Mutating a minibinder against bacterial very-short-patch-repair endonuclease

The surface this binder covers runs from the target's N-terminal helix, across a stretch of strand and loop, to a second helix, and it mixes exposed tyrosines and aliphatic side chains with several arginines. The target is very-short-patch-repair endonuclease, a bacterial DNA repair enzyme, and the binder is a three-helix miniprotein of 69 residues. Nothing here is measured: both the structures and the effects on binding come from a prediction model.

Target sequence: MPEYKELLSRARKLRHDMTKEERHLWYDFLRGYSPRFSRQKLVAPYILDFYCCAAGLAVELDGGQHYEDAGKAYDERRTAYLQQQGIQVLRFSNLDIIRNFDGVCRQLDIEVKKRLAEKSRQP

Starting binder: SDRELEELAIEELSKMSLEELRAVIREGIREGEDMGSNPNQSEEELDRQVEKEVRLYANHVKEAMEAAQ

This is the structural model for those sequences.
């Protein structure tokens, strides 16, 4: 319990330092988007960088400041778990942000609206 | 790194009692509701969601620990 909470606090502090691309996406699009996105959503033990609760949609940038080794199996297991929790993970590269920011924003809007429509049609 | 912290957190969670794990899961659900996107569900609905997620989570932690070894 105390050990876990300390690890969470460390993880949140690390996420405080967004990359340039993450800052661009947050301040120039997600922060003002409706329905609301938030930062640092906890789905224990994972912390999602950007999350829209209404849509059940998480957004992650590959190649940010958190360069990890090639833990592909780890990433697949994490994504599958989030999907089982009703959270779709949408990933973009930093290059997508740099070269095609408008396209990223359009795709995000499309996916959010699709998820909202799916949820409103029927459980 | 975030991955290293997540792996350490998974290890700590694997040591928890069921009651502690339920508390962790409940806290995570409540944080999502603070975003204003899910009006407070009834306590009964929350309890059912917690029990469902505890089962999914327990399997996930077990698989993650096995893969890390």
């Amino acid at each position: 319990m105390p050990e876990y909470k300390e690890l969470l606090s460390r993880a949140r502090k690390l996420r405080h330092d967004m990359t340039k691309e993450e800052r661009h996406l947050w301040y120039d699009f997600l922060r003002g988007y409706s329905p609301r996105f938030s930062r640092q959503k906890l789905v224990a033990p994972y912390i999602l960088d950007f999350y829209c609760c209404a849509a059940g949609l998480a957004v992650e940038l590959d190649g940010g400041q958190h360069y990890e080794d090639a833990g592909k199996a780890y990433d697949e297991r994490r994504t599958a778990y989030l999907q089982q929790q009703g959270i779709q993970v949408l990933r973009f590269s930093n290059l997508d942000i740099i070269r095609n920011f408008d396209g990223v924003c359009r795709q995000l809007d499309i996916e959010v609206k699709k998820r909202l429509a799916e949820k409103s049609r029927q459980p | 790194s975030d991955r290293e912290l997540e792996e350490l957190a998974i290890e700590e969670l694997s040591k928890m009692s069921l009651e502690e794990l339920r508390a962790v899961i409940r806290e995570g659900i409540r944080e999502g509701e603070d975003m204003g996107s899910n009006p407070n569900q009834s306590e009964e609905e929350l309890d059912r969601q917690v029990e469902k997620e505890v089962r999914l989570y327990a399997n996930h932690v077990k698989e993650a620990m096995e893969a890390a070894q």

Each mutant is built on and compared with the baseline, meaning the best design up to that point.

p.Asp2Arg is predicted to strengthen binding to the target. Asp2, at the start of the binder's first helix, forms a salt bridge with target Arg15. Arginine pairs with target Asp49 and Glu60 instead, at the price of lying near Arg15 and Arg78. Binder Glu6 also gains a hydrogen bond to the backbone of target Ile47, and binder Asn38 to target Lys41. The new interactions presumably outweigh the repulsion, and this mutant becomes the baseline.

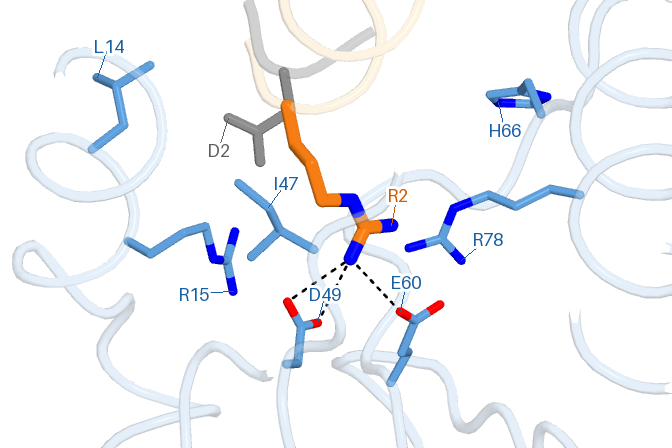
p.Asp2Arg, with the old side chain in gray, the new one in orange, and target residues including Arg15, Asp49 and Glu60 in blue. These views use one predicted model apiece and draw its polar contacts as dashes; the text goes by what most predictions agree on, which may be fewer bonds.

With p.Asp34Gly, the binder is expected to bind the target much as before. Neither residue holds a steady contact from this loop position. Elsewhere, binder Asn38, Leu56 and Tyr57 let go of target Lys41, Gln84 and Pro45, respectively, at no apparent net cost. The baseline stays.

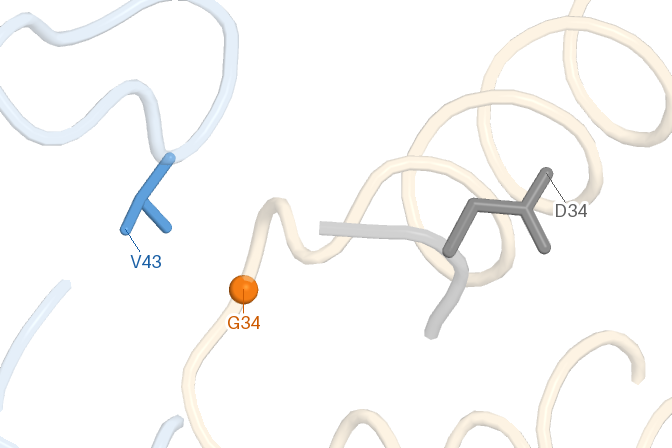
p.Asp34Gly near target Val43, with the old binder laid onto the new pose.

For p.Asp34Gly/p.Tyr57Leu, the predicted binding outlook is strongly positive. Tyr57, on the binder's third helix, rests against target Ala44, Pro45 and Tyr81, whereas leucine only grazes them. Gly34 brushes target Lys41, Val43, Tyr51 and Cys53. Since the glycine alone is neutral, the gain points to Leu57, at least in this pairing. Lighter contact does not itself explain it, though an aromatic ring may be too bulky to let the helix settle here. Both mutations go into the baseline.

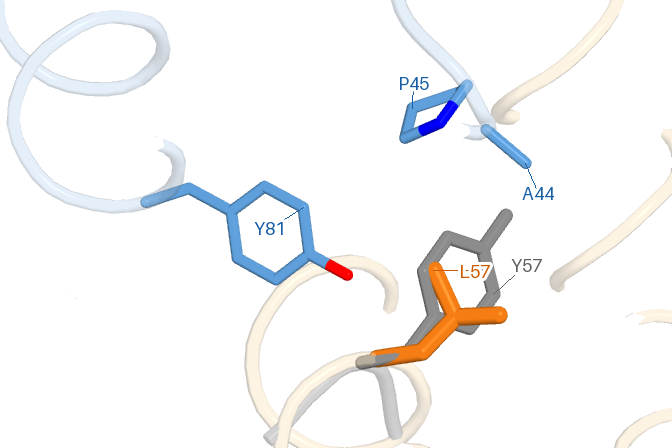
p.Tyr57Leu with target Ala44, Pro45 and Tyr81.

Set p.His60Lys against the baseline, and the predicted advantage goes to the baseline by a wide margin. Binder His60 hydrogen-bonds to target Tyr46 and nestles among Tyr46, Arg77 and Tyr81. Lysine keeps the hydrogen bond and the tyrosine contacts, but puts a positive charge beside Arg77. Binder Ile10 also loses target Tyr46, while binder Glu6 gains packing against target Tyr74. A compact, mostly neutral ring probably suits this site better than a flexible cation, and His60 stays.

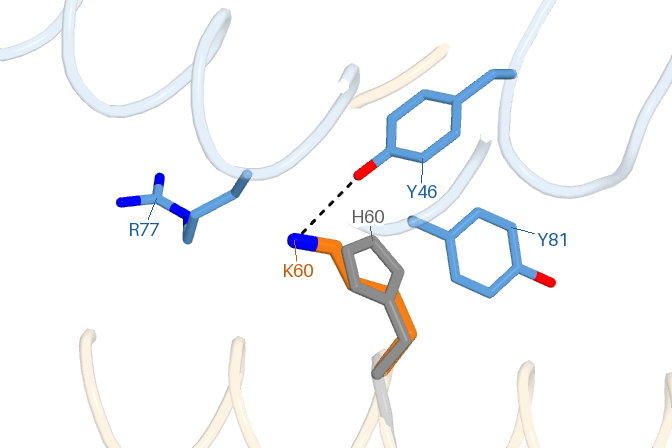
p.His60Lys with target Tyr46, Arg77 and Tyr81.

If the binder takes on p.Glu12His/p.Glu33Asp, its engagement with the target will likely be preserved. Histidine removes a negative charge next to target Glu3 and still touches Glu3 and Leu7, but loses Tyr4. In the loop, the shorter Asp33 gives up target Lys41 and Leu42 and only just reaches Cys53. These effects may be small or may cancel, and neither mutation is kept.

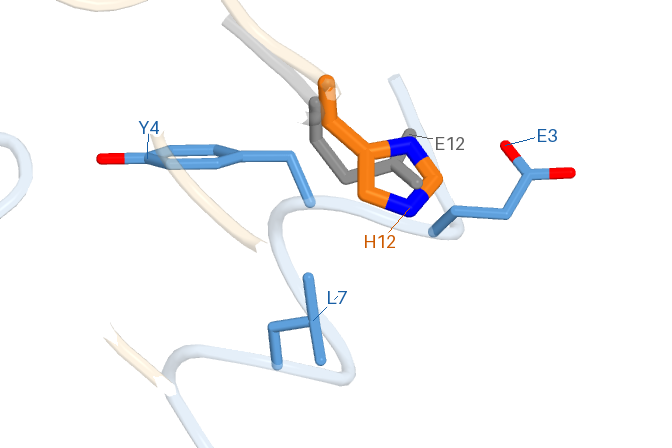
p.Glu12His with target Glu3, Tyr4 and Leu7.

p.Glu6Met/p.Glu20Asp/p.Glu33Arg is worth a look, because it severely impairs predicted binding. The mutant cannot be placed reliably on the target, so only the old contacts can be read. Binder Glu6 lies against target Tyr46, hydrogen-bonds to Tyr74 and the Ile47 backbone, and forms a salt bridge with Arg78. Binder Glu20 touches target Met1, and binder Glu33 touches target Lys41 and Leu42. Methionine cannot replace the polar network of Glu6, which makes it the main suspect, although the other mutations may contribute. The baseline is unchanged.

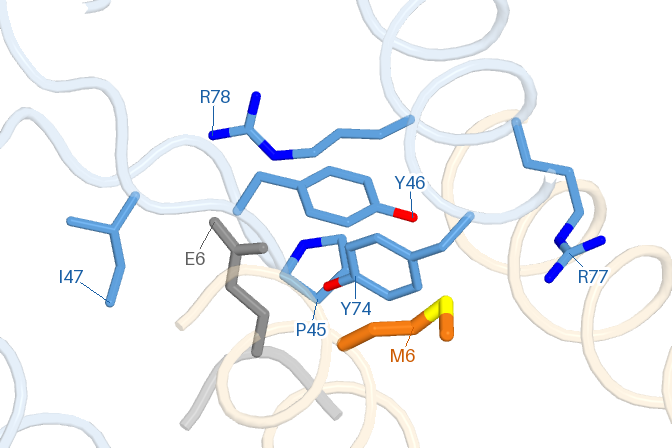
p.Glu6Met laid onto the earlier design's pose, near target Tyr46, Ile47, Tyr74 and Arg78.

p.Arg2Asn/p.Glu6Leu/p.His60Asp is predicted to weaken binding greatly. Again there is no trustworthy model of the complex. Asparagine lacks the charge that pairs with target Asp49 and Glu60, leucine cannot make the polar bonds of glutamate, and aspartate removes the ring lying against target Tyr46, Arg77 and Tyr81. Any of these could matter, and none is carried forward.

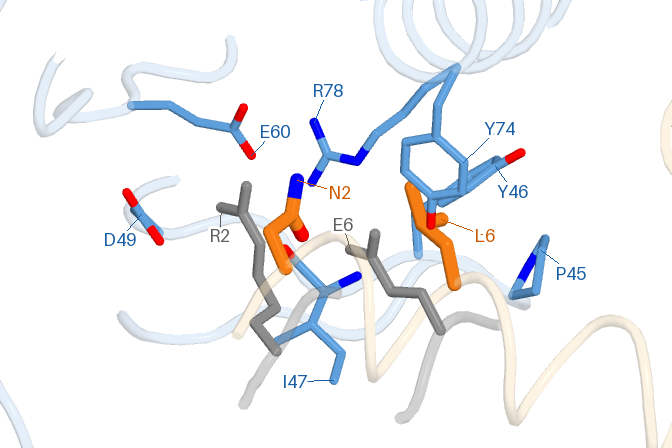
p.Arg2Asn/p.Glu6Leu laid onto the earlier design's pose, near target Ile47, Asp49, Glu60, Tyr74 and Arg78.

Carrying p.Val24Gln, the binder is expected to bind about as readily as before. Both side chains reach from its second helix to target Tyr4. The binder's loop gains a salt bridge from Glu33 to target Arg12, plus backbone hydrogen bonds from Gly34 to target Leu42 and from Met35 to target Tyr51. The contacts do not explain why this brings no gain. Val24 stays.

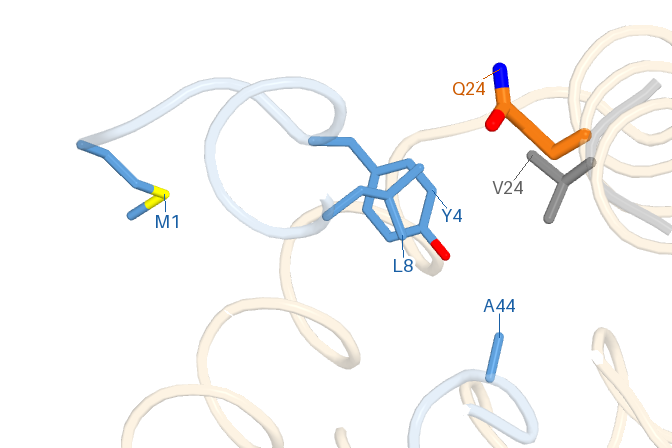
p.Val24Gln with target Met1, Tyr4, Leu8 and Ala44.

The binding outlook for p.Met16Gln/p.Glu33Gln is computed to be neutral. Gln16 keeps the methionine's contact with target Met1 but loses Tyr4, and Gln33 drifts off target Lys41 and Leu42 without finding a regular partner. Those loop contacts therefore look dispensable, and the baseline stands.

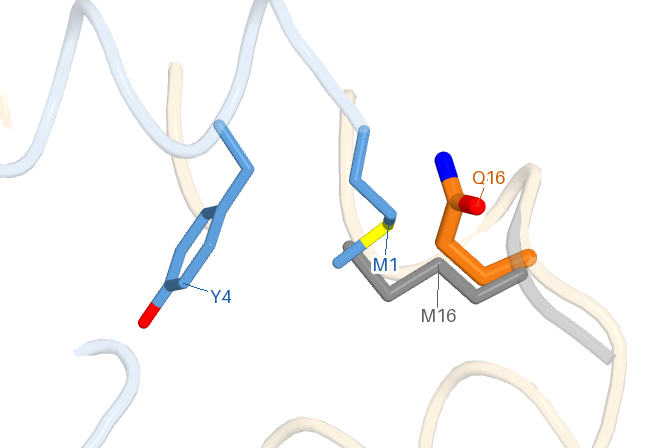
p.Met16Gln with target Met1 and Tyr4.

p.Glu33Val versus the baseline is a tie in predicted binding. The short, branched valine also abandons target Lys41 and Leu42 and makes no lasting contact. Together with the aspartate and glutamine mutants, this suggests that the binder's Glu33 side chain contributes little. The valine is not adopted.

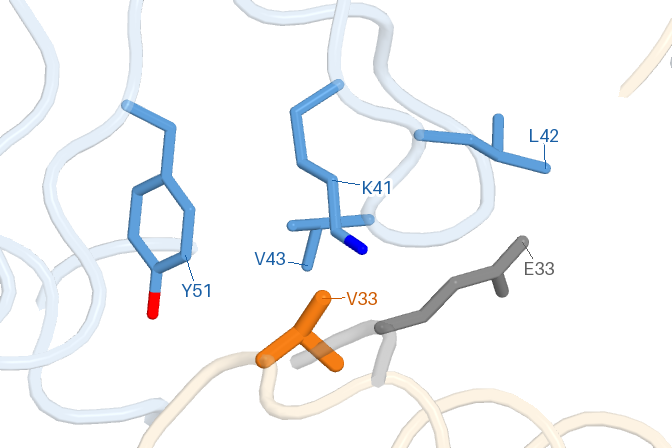
p.Glu33Val with target Lys41, Leu42, Val43 and Tyr51.

If the binder takes on p.Ala9Met/p.Gly34Leu/p.Met35Gln, its engagement is predicted to be enhanced. Ala9 touches only target Pro45, while methionine also reaches Tyr4, Leu7, Leu8 and Leu42. Leu34 skims target Val43 and Gln85. Where Met35 rests on target Gly86 and Ile87, Gln35 lies against Gln85 and Gly86 and hydrogen-bonds to Tyr51, Lys119 and the Cys53 backbone, as befits an amide that can both donate and accept. New hydrogen bonds also join the binder's Glu33 backbone to target Tyr51 and binder Glu53 to target Gln85, though binder Glu31 loses its salt bridge to target Arg12. This mutant alone cannot divide the credit, and all three mutations enter the baseline.

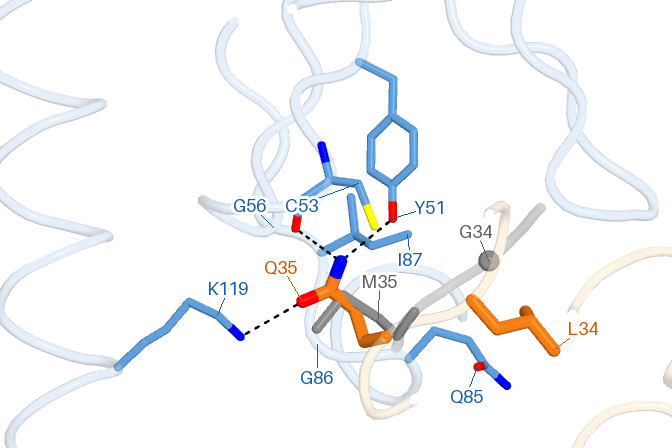
p.Gly34Leu/p.Met35Gln with target residues including Tyr51, Cys53, Gln85, Gly86 and Lys119.

p.Met9Ala is worth a look, because it hardly moves predicted binding. Alanine retreats to target Pro45 alone, and binder Leu5 loses target Leu7. The methionine's broad hydrophobic contact thus seems to add little, which suggests that the preceding gain comes mainly from the loop mutations at 34 and 35. Met9 remains in the baseline.

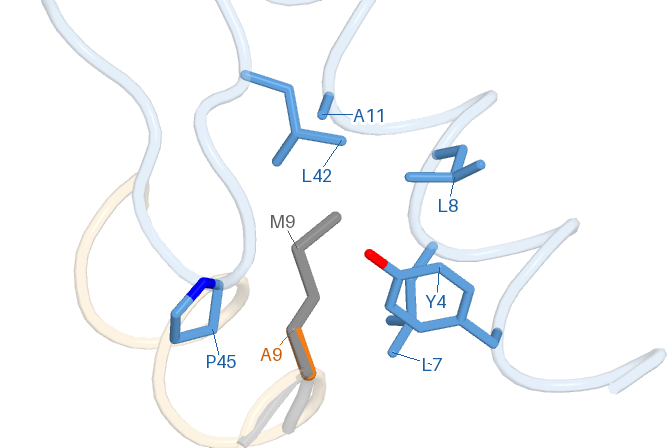
p.Met9Ala with target Tyr4, Leu7, Leu8, Ala11, Leu42 and Pro45.

p.Glu6Lys sharply weakens predicted binding, leaving no dependable placement of the binder. In the baseline, the Glu6 carboxylate is well matched to the target's Ile47 backbone, Tyr74 hydroxyl and positively charged Arg78. Lysine's charged amine cannot accept hydrogen bonds and would be expected to repel the arginine. This mutation isolates position 6, and the result fits the earlier mutants containing methionine or leucine there. Glu6 stays.

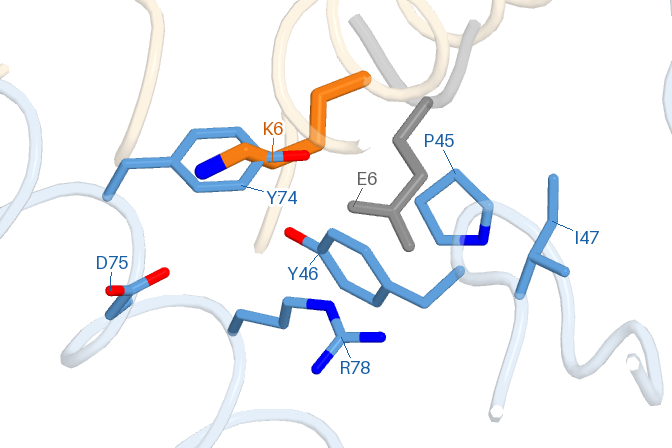
p.Glu6Lys laid onto the earlier design's pose, near target Tyr46, Ile47, Tyr74 and Arg78.

With p.Glu7Trp/p.Leu57Phe, the binder is expected to bind less readily. Trp7 leans on target Tyr74, as the glutamate does. Phe57 presses against target Ala44, where leucine makes only glancing contact with Ala44, Pro45 and Tyr81. Binder Arg3 gains a salt bridge to target Asp75, and binder Met9 trades target Leu8 for Ile47. The result fits the idea that position 57 has little room for an aromatic ring, but the tryptophan could also be responsible. Neither is kept.

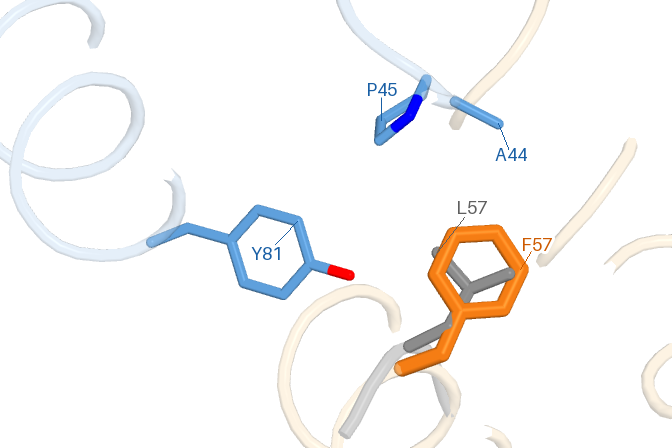
p.Leu57Phe with target Ala44, Pro45 and Tyr81.

For p.Gln35Phe/p.His60Asn, the predicted binding outlook is negative. Phe35 sits against target Val43 and Gln85 but cannot make the glutamine's hydrogen bonds. Asn60 keeps the hydrogen bond to target Tyr46 and touches Tyr81, yet no longer reaches Arg77. The binder's backbone also loses hydrogen bonds to target Lys41 and Tyr51. Gains elsewhere, including a salt bridge from binder Glu33 to target Arg12, apparently do not compensate. Either mutation could account for the decline, and the baseline holds.

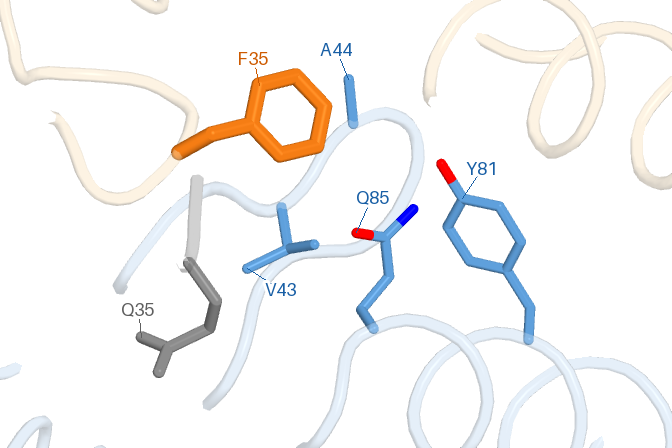
p.Gln35Phe near target Val43, Ala44, Tyr81 and Gln85, with the old binder laid onto the new pose.

Between p.Leu34Ile and the baseline, predicted binding is a tie. Leucine makes only faint contact with target Val43 and Gln85, and isoleucine has no consistent partner, so there seems to be little to lose. That hints that Gln35 is the more useful of the loop pair, though no mutant tests it alone. Leu34 stays.

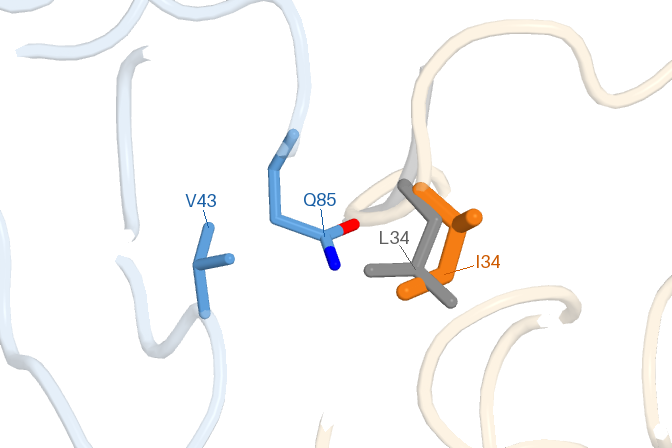
p.Leu34Ile with target Val43 and Gln85.

If the binder takes on p.Leu8Asp, its engagement is expected to be preserved. Aspartate still touches target Leu7, although binder Met9 loses target Tyr4. Burying a charge is usually costly, so this position probably sits at the wet rim of the interface. The baseline keeps its leucine.

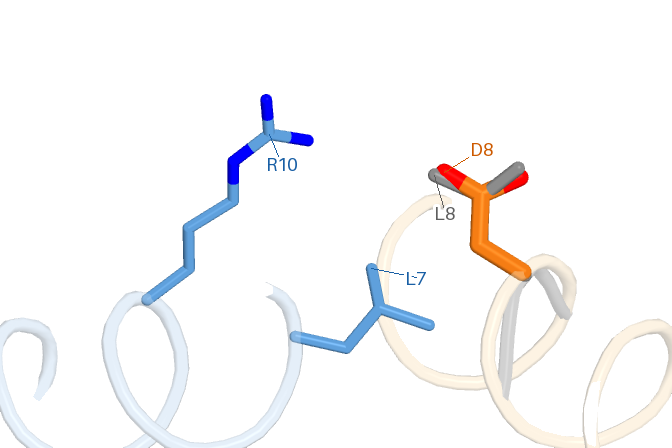
p.Leu8Asp with target Leu7 and Arg10.

p.Arg3Lys is worth a look, because it leaves modelled binding about where it is. Both long, positive side chains lie against target Tyr74, so arginine's guanidinium group seems unnecessary for that contact. Arg3 is retained.

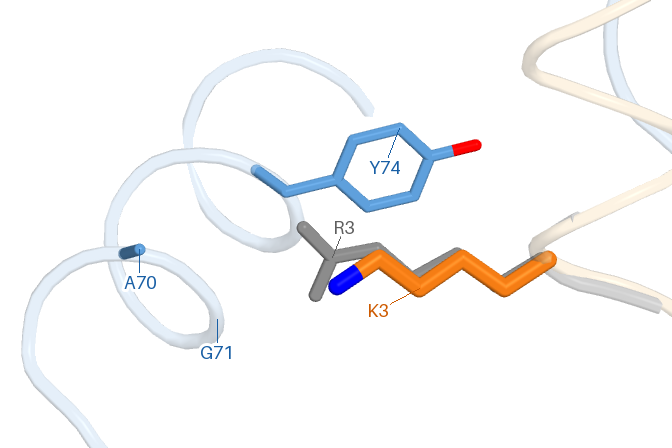
p.Arg3Lys with target Ala70, Gly71 and Tyr74.

The best design of the series is the baseline set by p.Ala9Met/p.Gly34Leu/p.Met35Gln. Relative to the start it carries p.Asp2Arg/p.Ala9Met/p.Asp34Leu/p.Met35Gln/p.Tyr57Leu, and it is predicted to bind far better, with a confidently modelled interface.

Final binder: SRRELEELMIEELSKMSLEELRAVIREGIREGELQGSNPNQSEEELDRQVEKEVRLLANHVKEAMEAAQ

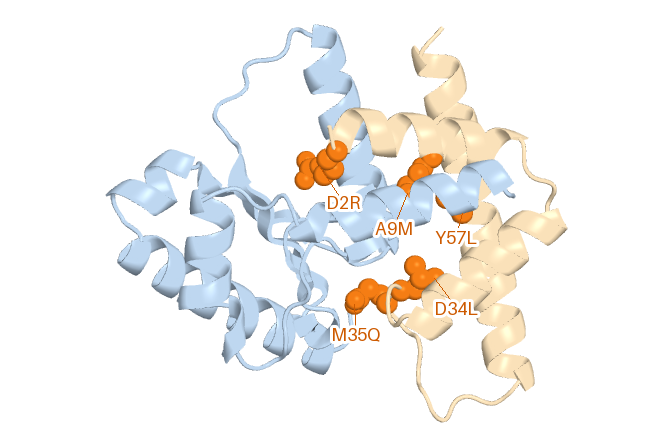
The whole final complex, with the target in pale blue, the binder in pale orange, and side chains that differ from the start as orange spheres.

For this target, the predictions favor a first helix whose charges match their local partners: glutamate at binder position 6 for target Tyr74, Arg78 and the Ile47 backbone, and arginine at 2 reaching toward target Asp49. On the third helix they favor histidine at 60, among target Tyr46, Arg77 and Tyr81, and a moderately sized aliphatic residue, leucine, at 57. In the loop they favor a hydrogen-bonding glutamine at 35 facing target Tyr51, Cys53 and Lys119, with leucine or isoleucine at 34, although the evidence for the glutamine comes from combined mutations.

Binder positions 3, 8, 9, 12, 16 and 24 tolerate the replacements tried, and 33 accepts aspartate, glutamine or valine, so extra contacts at these sites need not mean better predicted binding. What the predictions argue against is losing the carboxylate at 6, placing lysine at 60 next to target Arg77, and, less certainly, putting an aromatic ring at 57 or 35.